# Designing a minibinder for a phage gp6-like connector protein

The target is the phage gp6-like head-tail connector protein from Listeria.

Target sequence: MEIEVIKNHLKVEHEFDDALISQIYLPTAQSEIKGAVTFQDDNSFFENRPTFNTAVLLLLGHYYENRKATSLNNMNEIPFGVDSLIQRLRGEYSKWKLDNSTQE

Starting binder sequence: SELELANKYMKKFLKVAKEEKYGDKIILKEIAELVKSGEVSKKVGILLIESAIDDYYFMWRMAKKRSSKKAKELKKKIDFMKKVLKKAQ

Co-folded model of the target and the binder:
């Protein structure tokens, strides 16, 4: 996911937070969404998947909007829309696993 | 179809994982019976174990933020089911 797509979502026009977004928030959000879907290391499932990219963008947006928060509870909350996308991702993952079994 | 059967049991086992104290043992026993009877293939049985572990792993990630006792209980279930999965492969 490119930094300019993220910045358009966040309505950020400056570049001062680019390293924070790309090096901290993006990989953190990706890790949180992946871990919510499966314990397994199936990174190829997530590649170019709209449901995953949308969930990551929403969670990253939550991190960015709360970057100055004094409470860890605000940062640890999963926004309602993200939880719904996680449930969809789990359904997509189950189908992908059945379709892509290597033992067939 | 195998997909329809897998989805049916994944829904059932998610409810068992959420509602039953010994859900890990209940789920594994039922999967073993389904494979032994031929109702599901060994491949589907392994996928059902993996799906149940995913369910407990999600519950564990949520519990870590709220209760160390609940998280420890869920981690034990995850570890147990992973051992069974390894032997089944």
């Amino acid at each position: 996911m490119e930094i300019e797509v993220i910045k358009n979502h966040l309505k950020v026009e400056h570049e001062f937070d680019d390293a924070l977004i790309s090096q901290i928030y993006l990989p953190t959000a990706q890790s949180e969404i992946k871990g919510a879907v499966t314990f397994q290391d199936d990174n190829s499932f997530f590649e170019n998947r709209p449901t995953f990219n949308t969930a990551v963008l929403l969670l990253l947006g939550h991190y960015y909007e709360n970057r100055k928060a004094t409470s860890l509870n605000n940062m640890n909350e999963i926004p309602f829309g993200v939880d719904s996308l996680i449930q969809r991702l789990r359904g997509e993952y189950s189908k992908w696993k059945l379709d892509n079994s290597t033992q067939e | 179809s195998e997909l329809e059967l897998a989805n049916k049991y994944m829904k059932k086992f998610l409810k068992v994982a959420k509602e039953e104290k010994y859900g890990d043992k209940i789920i594994l026993k039922e999967i073993a019976e389904l494979v032994k009877s031929g109702e599901v293939s060994k491949k589907v049985g392994i996928l059902l174990i993996e799906s149940a572990i995913d369910d407990y792993y999600f519950m564990w990630r949520m519990a870590k933020k709220r209760s160390s006792k609940k998280a420890k209980e869920l981690k034990k279930k995850i570890d147990f089911m992973k051992k069974v999965l390894k032997k089944a492969q």

All structures and binding outcomes here are computed predictions, not measurements.

## Around target F39

Does Y to W at position 57 make the binder less effective at binding the target?

Result: No, it is predicted to be about equally effective. On binder helix 3, Y57 rests against target G35 and F39. The larger tryptophan keeps the F39 contact and hydrogen bonds to the G35 backbone, but binder F58 loses touch with target A36. Gain and loss may cancel. The parent, meaning the best design so far, remains the starting sequence.

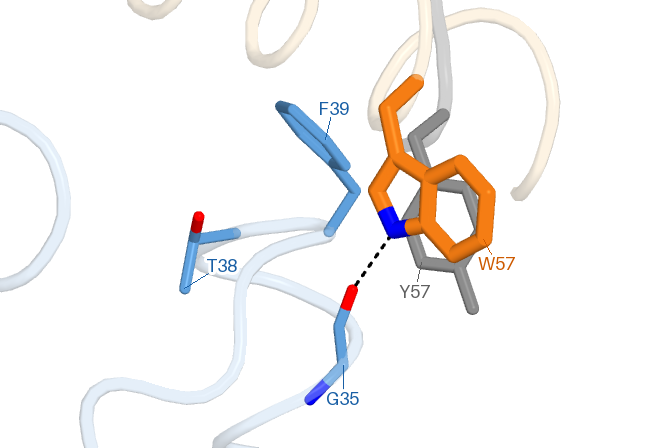
Y to W at position 57, with the old side chain in gray, the new one in orange, and target G35, T38 and F39 in blue. Only one of the repeated predictions is pictured each time, with dashes for its possible hydrogen bonds; the text goes by what most predictions agree on, which may be fewer bonds.

Does the variant with I to Y at position 53 bind less well than the parent?

Result: Yes, it is predicted to bind less well. Binder I53, also on helix 3, makes a hydrophobic contact with target F39. The tyrosine variant has no reliable modelled pose, perhaps because a bulky ring fits poorly beside F39. Isoleucine stays.

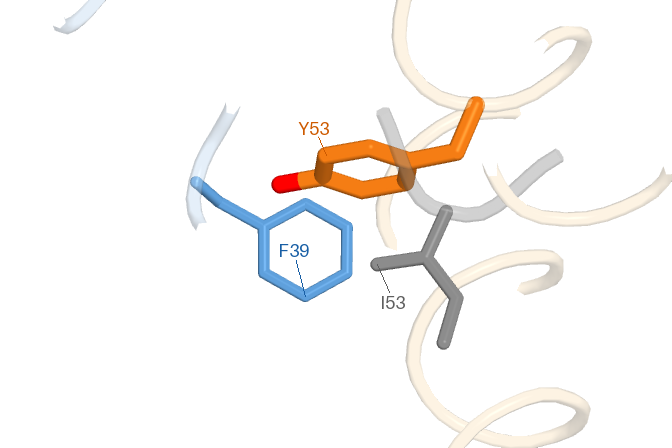
I to Y at position 53, beside target F39.

Is D to N at position 54 likely to strengthen binding?

Result: No, it is expected to weaken it. From helix 3, binder D54 nestles against target T38 and F39, hydrogen bonding to T38 and the F39 backbone. Asparagine is similar in size but trades a charged oxygen for a hydrogen bond donor, which may suit this loop less well. No dependable pose emerges to check that, and the edit is dropped.

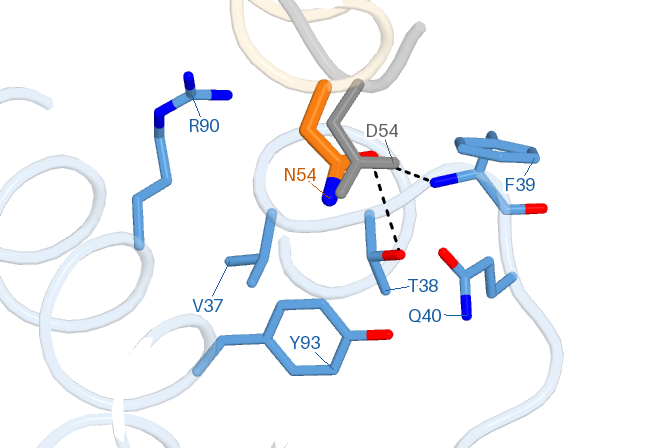
D to N at position 54, near target T38, F39 and R90.

Is L to M at position 85 positive, negative or null for affinity?

Result: Negative, by prediction. Binder L85, on helix 4, only grazes target F39, yet with the more flexible methionine the binder cannot be placed with confidence. So slight a contact does not explain the outcome. The parent keeps leucine.

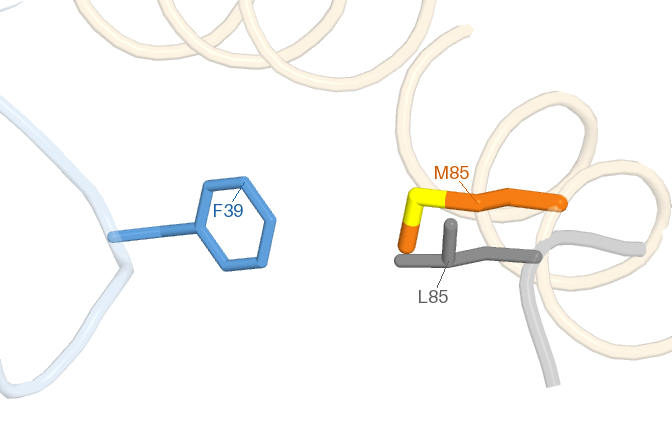
L to M at position 85, shown with target F39.

## The target helix at E32 and A36

Would R to K at position 61 strengthen the binder's grip?

Result: Yes, predicted binding strengthens. Binder R61, on helix 3, forms a salt bridge with target E32, hydrogen bonds to its backbone and touches target G35. Lysine keeps the salt bridge and the G35 contact while giving up the hydrogen bond, so the contacts alone do not account for the gain. The K61 variant becomes the parent.

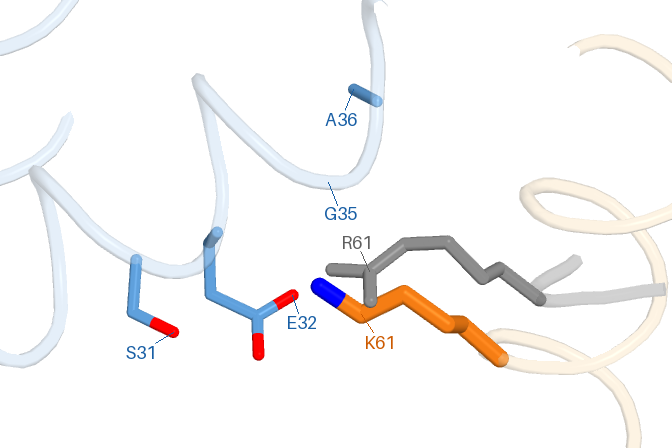
R to K at position 61, near target S31, E32 and G35.

Does F to V at position 58 render the binder less effective?

Result: Yes, it is predicted to be less effective. In the parent, F58 on helix 3 lies against target A36 and I78. Valine is also hydrophobic but may be too short to reach them, and the variant has no trustworthy pose. Phenylalanine stays.

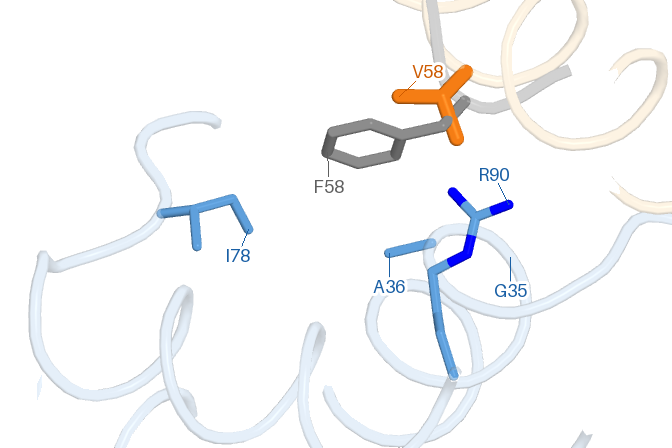
F to V at position 58, near target A36 and I78.

Does the variant with F to W at position 58 bind less well than the parent?

Result: Yes, computed binding is weaker. Enlarging the ring that meets target A36 and I78 also leaves the binder's placement uncertain. Since both a smaller and a larger side chain fare worse, this patch seems to select for shape as well as hydrophobicity. F58 is retained.

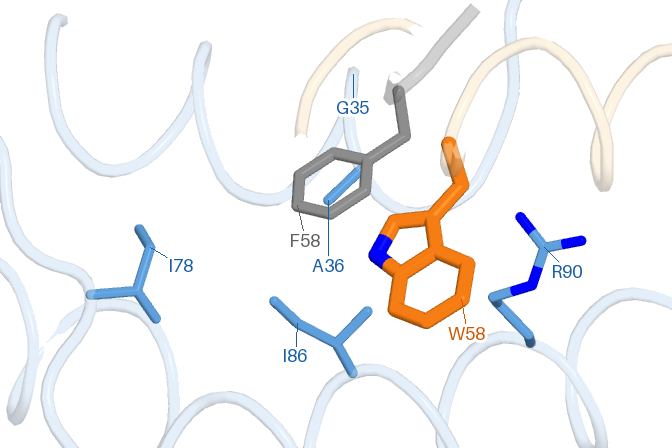
F to W at position 58, near target A36, I78 and I86.

## Binder helix 1 and target S94

Is M to Q at position 10 likely to strengthen binding?

Result: Yes, that is the prediction. Binder M10, on helix 1, simply leans on target S94, whereas glutamine hydrogen bonds to it. An amide of similar reach is plausibly a better partner for a polar serine. Binder Y57 also gains a contact with target T38. Q10 is carried forward alongside K61.

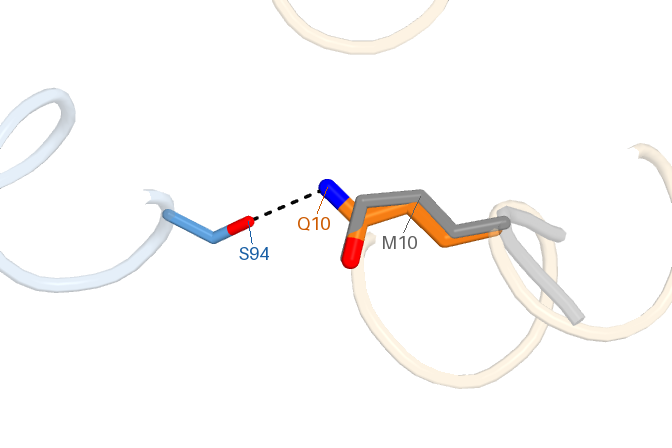
M to Q at position 10, beside target S94.

## The target's T38 loop, K97 and R90

How does D to S at position 54 rate for affinity: positive, negative or null?

Result: Positive, as modelled. Serine keeps the contact with target T38 and the hydrogen bond to the F39 backbone, but gives up the T38 hydrogen bond and the packing against F39. Binder Y57 and K61 also lose touch with target T38 and G35, respectively. These losses do not explain an improvement, though a small hydroxyl may be easier to bury here than a carboxylate or an amide. S54 joins the parent.

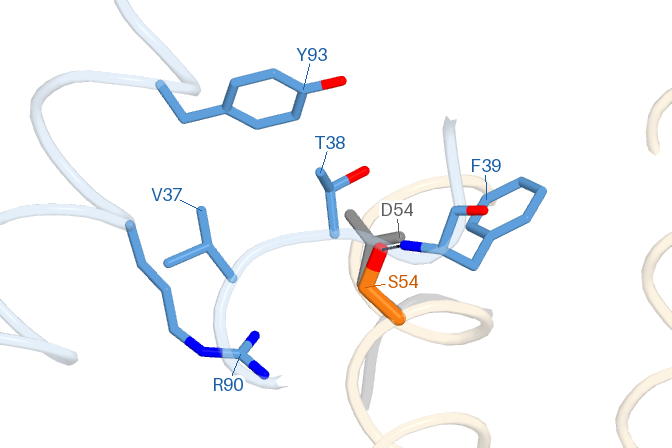
D to S at position 54, near target V37, T38 and F39.

Would E to D at position 50 tighten the binder's hold on the target?

Result: No, the predicted hold is far weaker. Binder E50, on helix 3, forms a salt bridge with target K97. Aspartate, one carbon shorter, loses it and instead contacts target T38 and Q40, with hydrogen bonds to T38 and the F39 backbone.

Elsewhere, binder L47 meets target Y93, binder F58 meets target I86, and binder S54 hydrogen bonds to the target's T38 backbone, while binder K65 loses its salt bridge with target E32. The new contacts apparently cannot make up for the broken charge pairs. E50 stays.

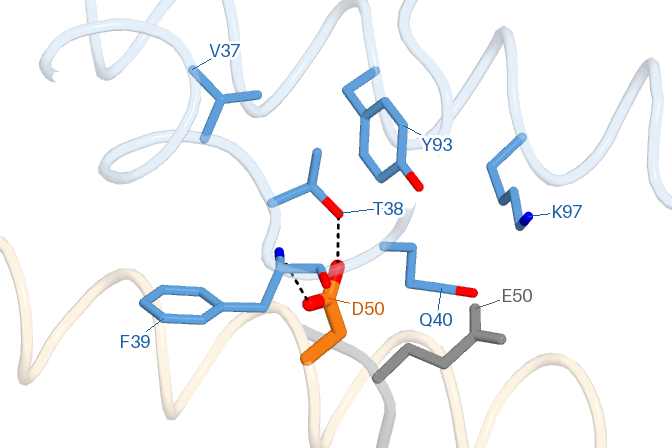
E to D at position 50, near target T38, F39, Q40 and K97.

Does D to Q at position 55 make the binder less effective?

Result: Yes, it is predicted to be much less effective. Binder D55, on helix 3, pairs with the positive charge of target R90. Glutamine is longer and neutral, and no reliable pose is found with it. The salt bridge is probably an important anchor, and the parent keeps D55.

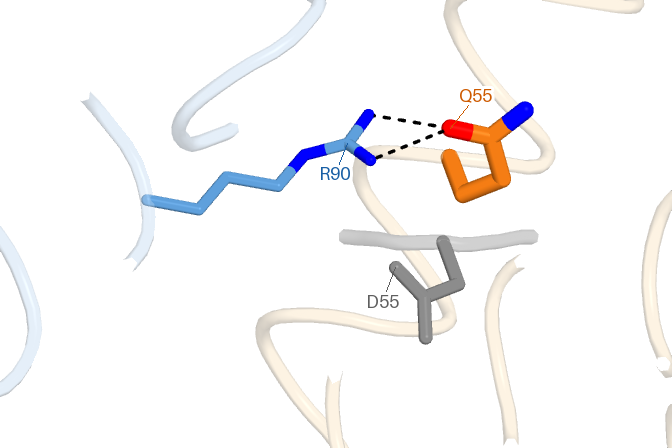
D to Q at position 55, beside target R90.

## Binder helix 3, between target N76 and F39

Does the variant with K to R at position 65 bind less well than the parent?

Result: No, it is expected to bind about as well. Binder K65, on helix 3, forms a salt bridge with target E32 and touches target N76. Arginine keeps the bridge without the N76 contact, suggesting that either positive side chain will serve. The parent is unchanged.

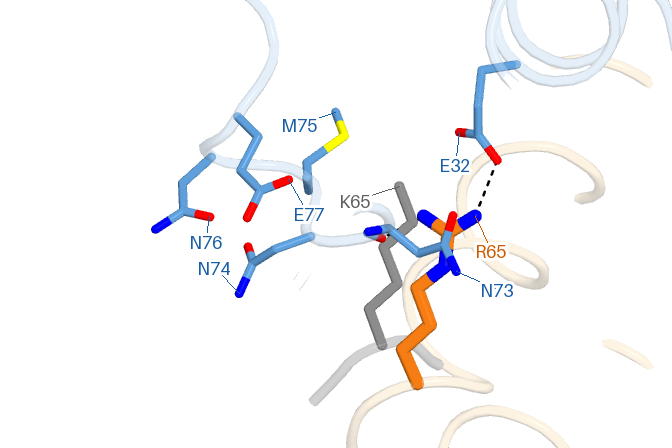
K to R at position 65, near target E32, M75 and N76.

Is S to M at position 54 likely to improve binding?

Result: No, predicted binding falls sharply. Methionine spreads across target A36, V37, T38 and F39 but loses serine's hydrogen bond to the F39 backbone. Binder E50 and S51 gain hydrogen bonds to target Q40 and R90, respectively, and binder L85 settles against F39. Meanwhile, binder Y57 leaves F39 and binder K65 loses its bridge to target E32. Covering a backbone group without offering it a polar partner may be costly. Serine stays.

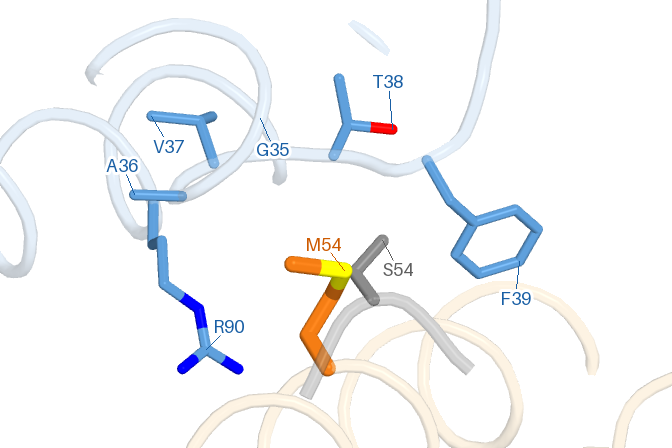
S to M at position 54, near target A36, V37, T38 and F39.

Would M to R at position 62 count as positive, negative or null for affinity?

Result: Null, according to the prediction. Binder M62, on helix 3, just brushes target N76. Arginine hydrogen bonds to the N76 backbone, but the salt bridge from binder K65 to target E32 disappears. This looks like an even trade, and it is not carried forward.

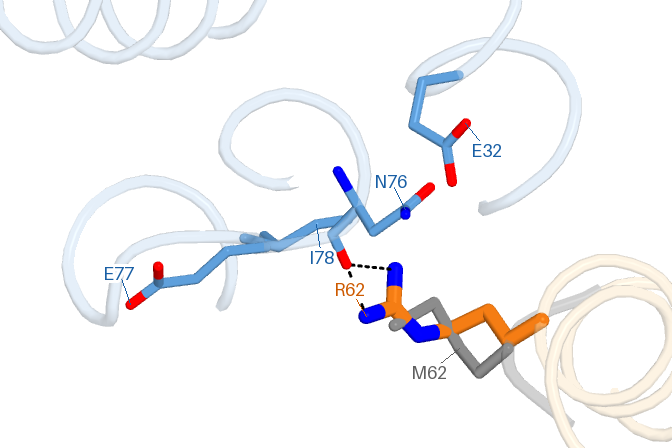
M to R at position 62, near target E32, N76 and I78.

Would K to R at position 61 strengthen the grip on the target?

Result: Yes, the modelled grip is stronger. In this parent, K61 makes only its salt bridge with target E32. Arginine keeps that, touches target G35, and hydrogen bonds to both the side chain and backbone of target S31.

This reverses an earlier favorable edit, but the binder now carries Q10 and S54, and the original arginine had no bonds to S31. The changed surroundings may let its branched tip make better use of its hydrogen bond donors. R61 returns to the parent.

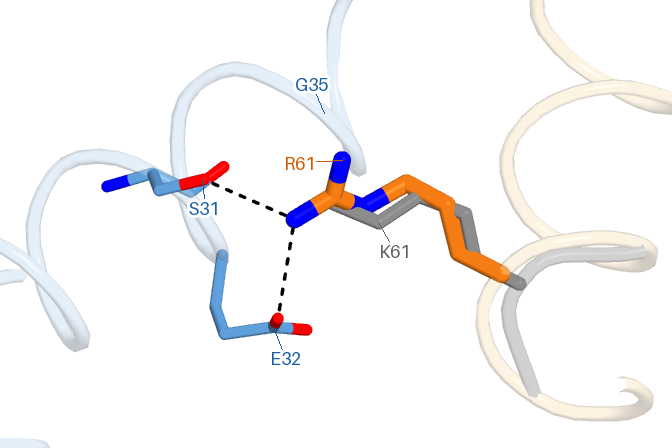
K to R at position 61, near target S31, E32 and G35.

Does R to E at position 61 leave the binder less effective?

Result: Yes, far less effective by prediction. The edit removes the arginine that engages target S31, E32 and G35, and the complex can no longer be modelled confidently. Repulsion from E32 is a likely cause, consistent with both lysine and arginine pairing with it. R61 stays.

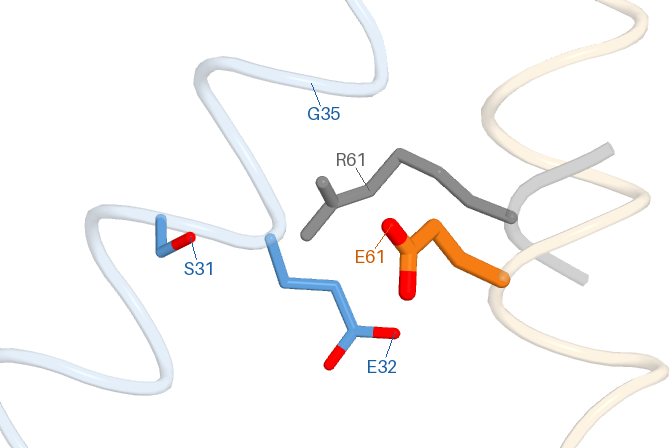
R to E at position 61, near target S31, E32 and G35.

Does the variant with S to I at position 54 bind less well than the parent?

Result: Yes, it is predicted to bind far less well. Isoleucine exchanges serine's contact with target T38 and hydrogen bond to the F39 backbone for packing against target A36, V37, F39 and R90.

The binder also shifts. Its L3 loses target S94 and K95, its L47 trades target K97 for Y93, and its E50 now touches and hydrogen bonds to target T38. As with methionine, a larger nonpolar side chain seems a poor match for the loop backbone. The edit is discarded.

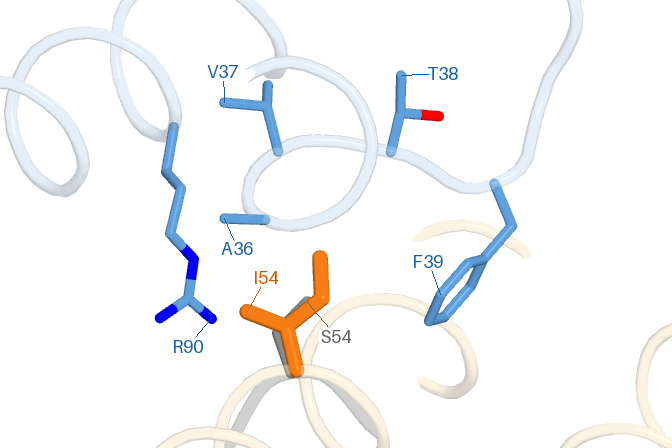
S to I at position 54, near target A36, V37, F39 and R90, with the old binder laid onto the new pose.

## Target charges at E32 and K97

With R61 in the parent, is K to R at position 65 likely to strengthen binding?

Result: No, the expected effect is neutral. Here both lysine and arginine form the salt bridge with target E32 and touch target N76. Matching contacts fit the similar outcome, and the parent keeps K65.

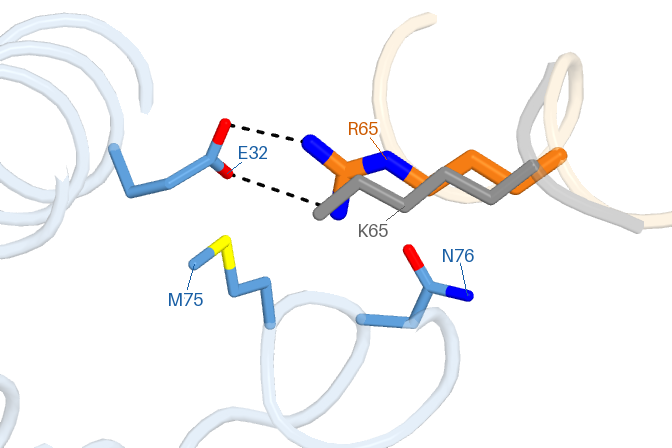
K to R at position 65, shown with target E32, M75 and N76.

Is E to N at position 50 positive, negative or null for affinity?

Result: Strongly negative, as computed. Binder E50 lies against target Q40 and forms a salt bridge with target K97. Shorter, uncharged asparagine yields no dependable pose. Together with the aspartate variant, this suggests that the position needs both negative charge and reach. Glutamate stays.

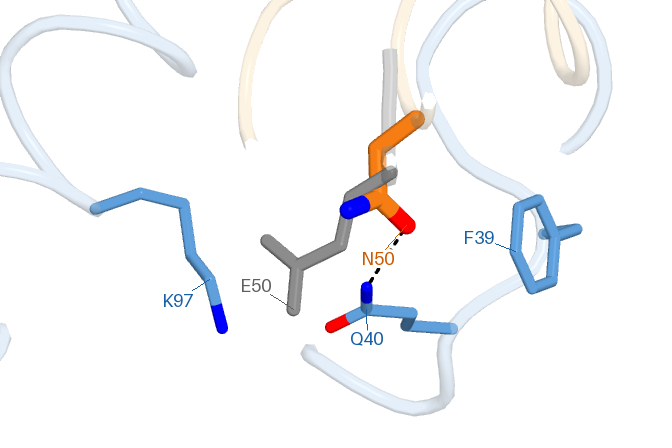
E to N at position 50, near target F39, Q40 and K97.

## The whole interface

The best design carries M to Q at position 10 and D to S at position 54, with position 61 back at its original arginine. It is predicted to bind far better than the starting binder, and its interface is modelled with confidence.

Final binder sequence: SELELANKYQKKFLKVAKEEKYGDKIILKEIAELVKSGEVSKKVGILLIESAISDYYFMWRMAKKRSSKKAKELKKKIDFMKKVLKKAQ

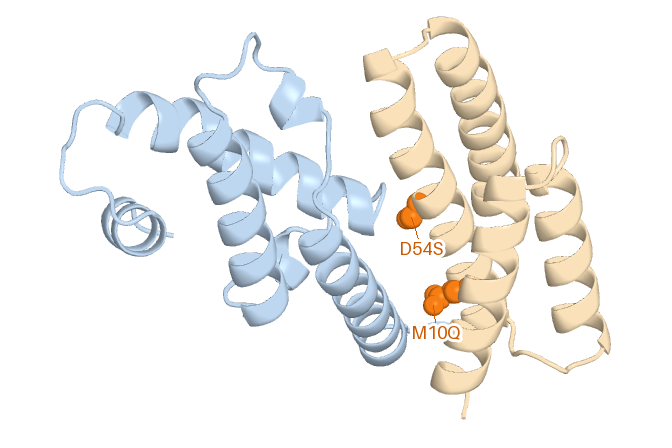
The final complex, with the target in pale blue, the binder in pale orange, and side chains that differ from the start as orange spheres.

The predictions favor a binder whose helix 3 matches the target's charges: E50 for target K97, D55 for target R90, and positive residues at 61 and 65 for target E32. Arginine is preferred at 61 once Q10 and S54 are present, while lysine and arginine do about equally well at 65.

They also favor well-placed polar groups, with a small serine at 54 bonding to the target's F39 backbone and glutamine at 10 bonding to target S94. Hydrophobic packing comes from binder I53 and Y57 at target F39, and binder F58 at target A36. Binder L3 and L47 cover the target helix around S94 and L98, though neither is tested by an edit.

The edits to avoid, on these predictions, are shortening E50, replacing either acid at 50 or 55 with a neutral amide, reversing the charge at 61, resizing F58, and placing tyrosine at 53 or methionine at 85. At 54, asparagine is disfavored and larger hydrophobic residues much more so. Extra contacts are no guarantee of better predicted binding, especially when they come at the cost of a salt bridge or the hydrogen bond to the target's F39 backbone.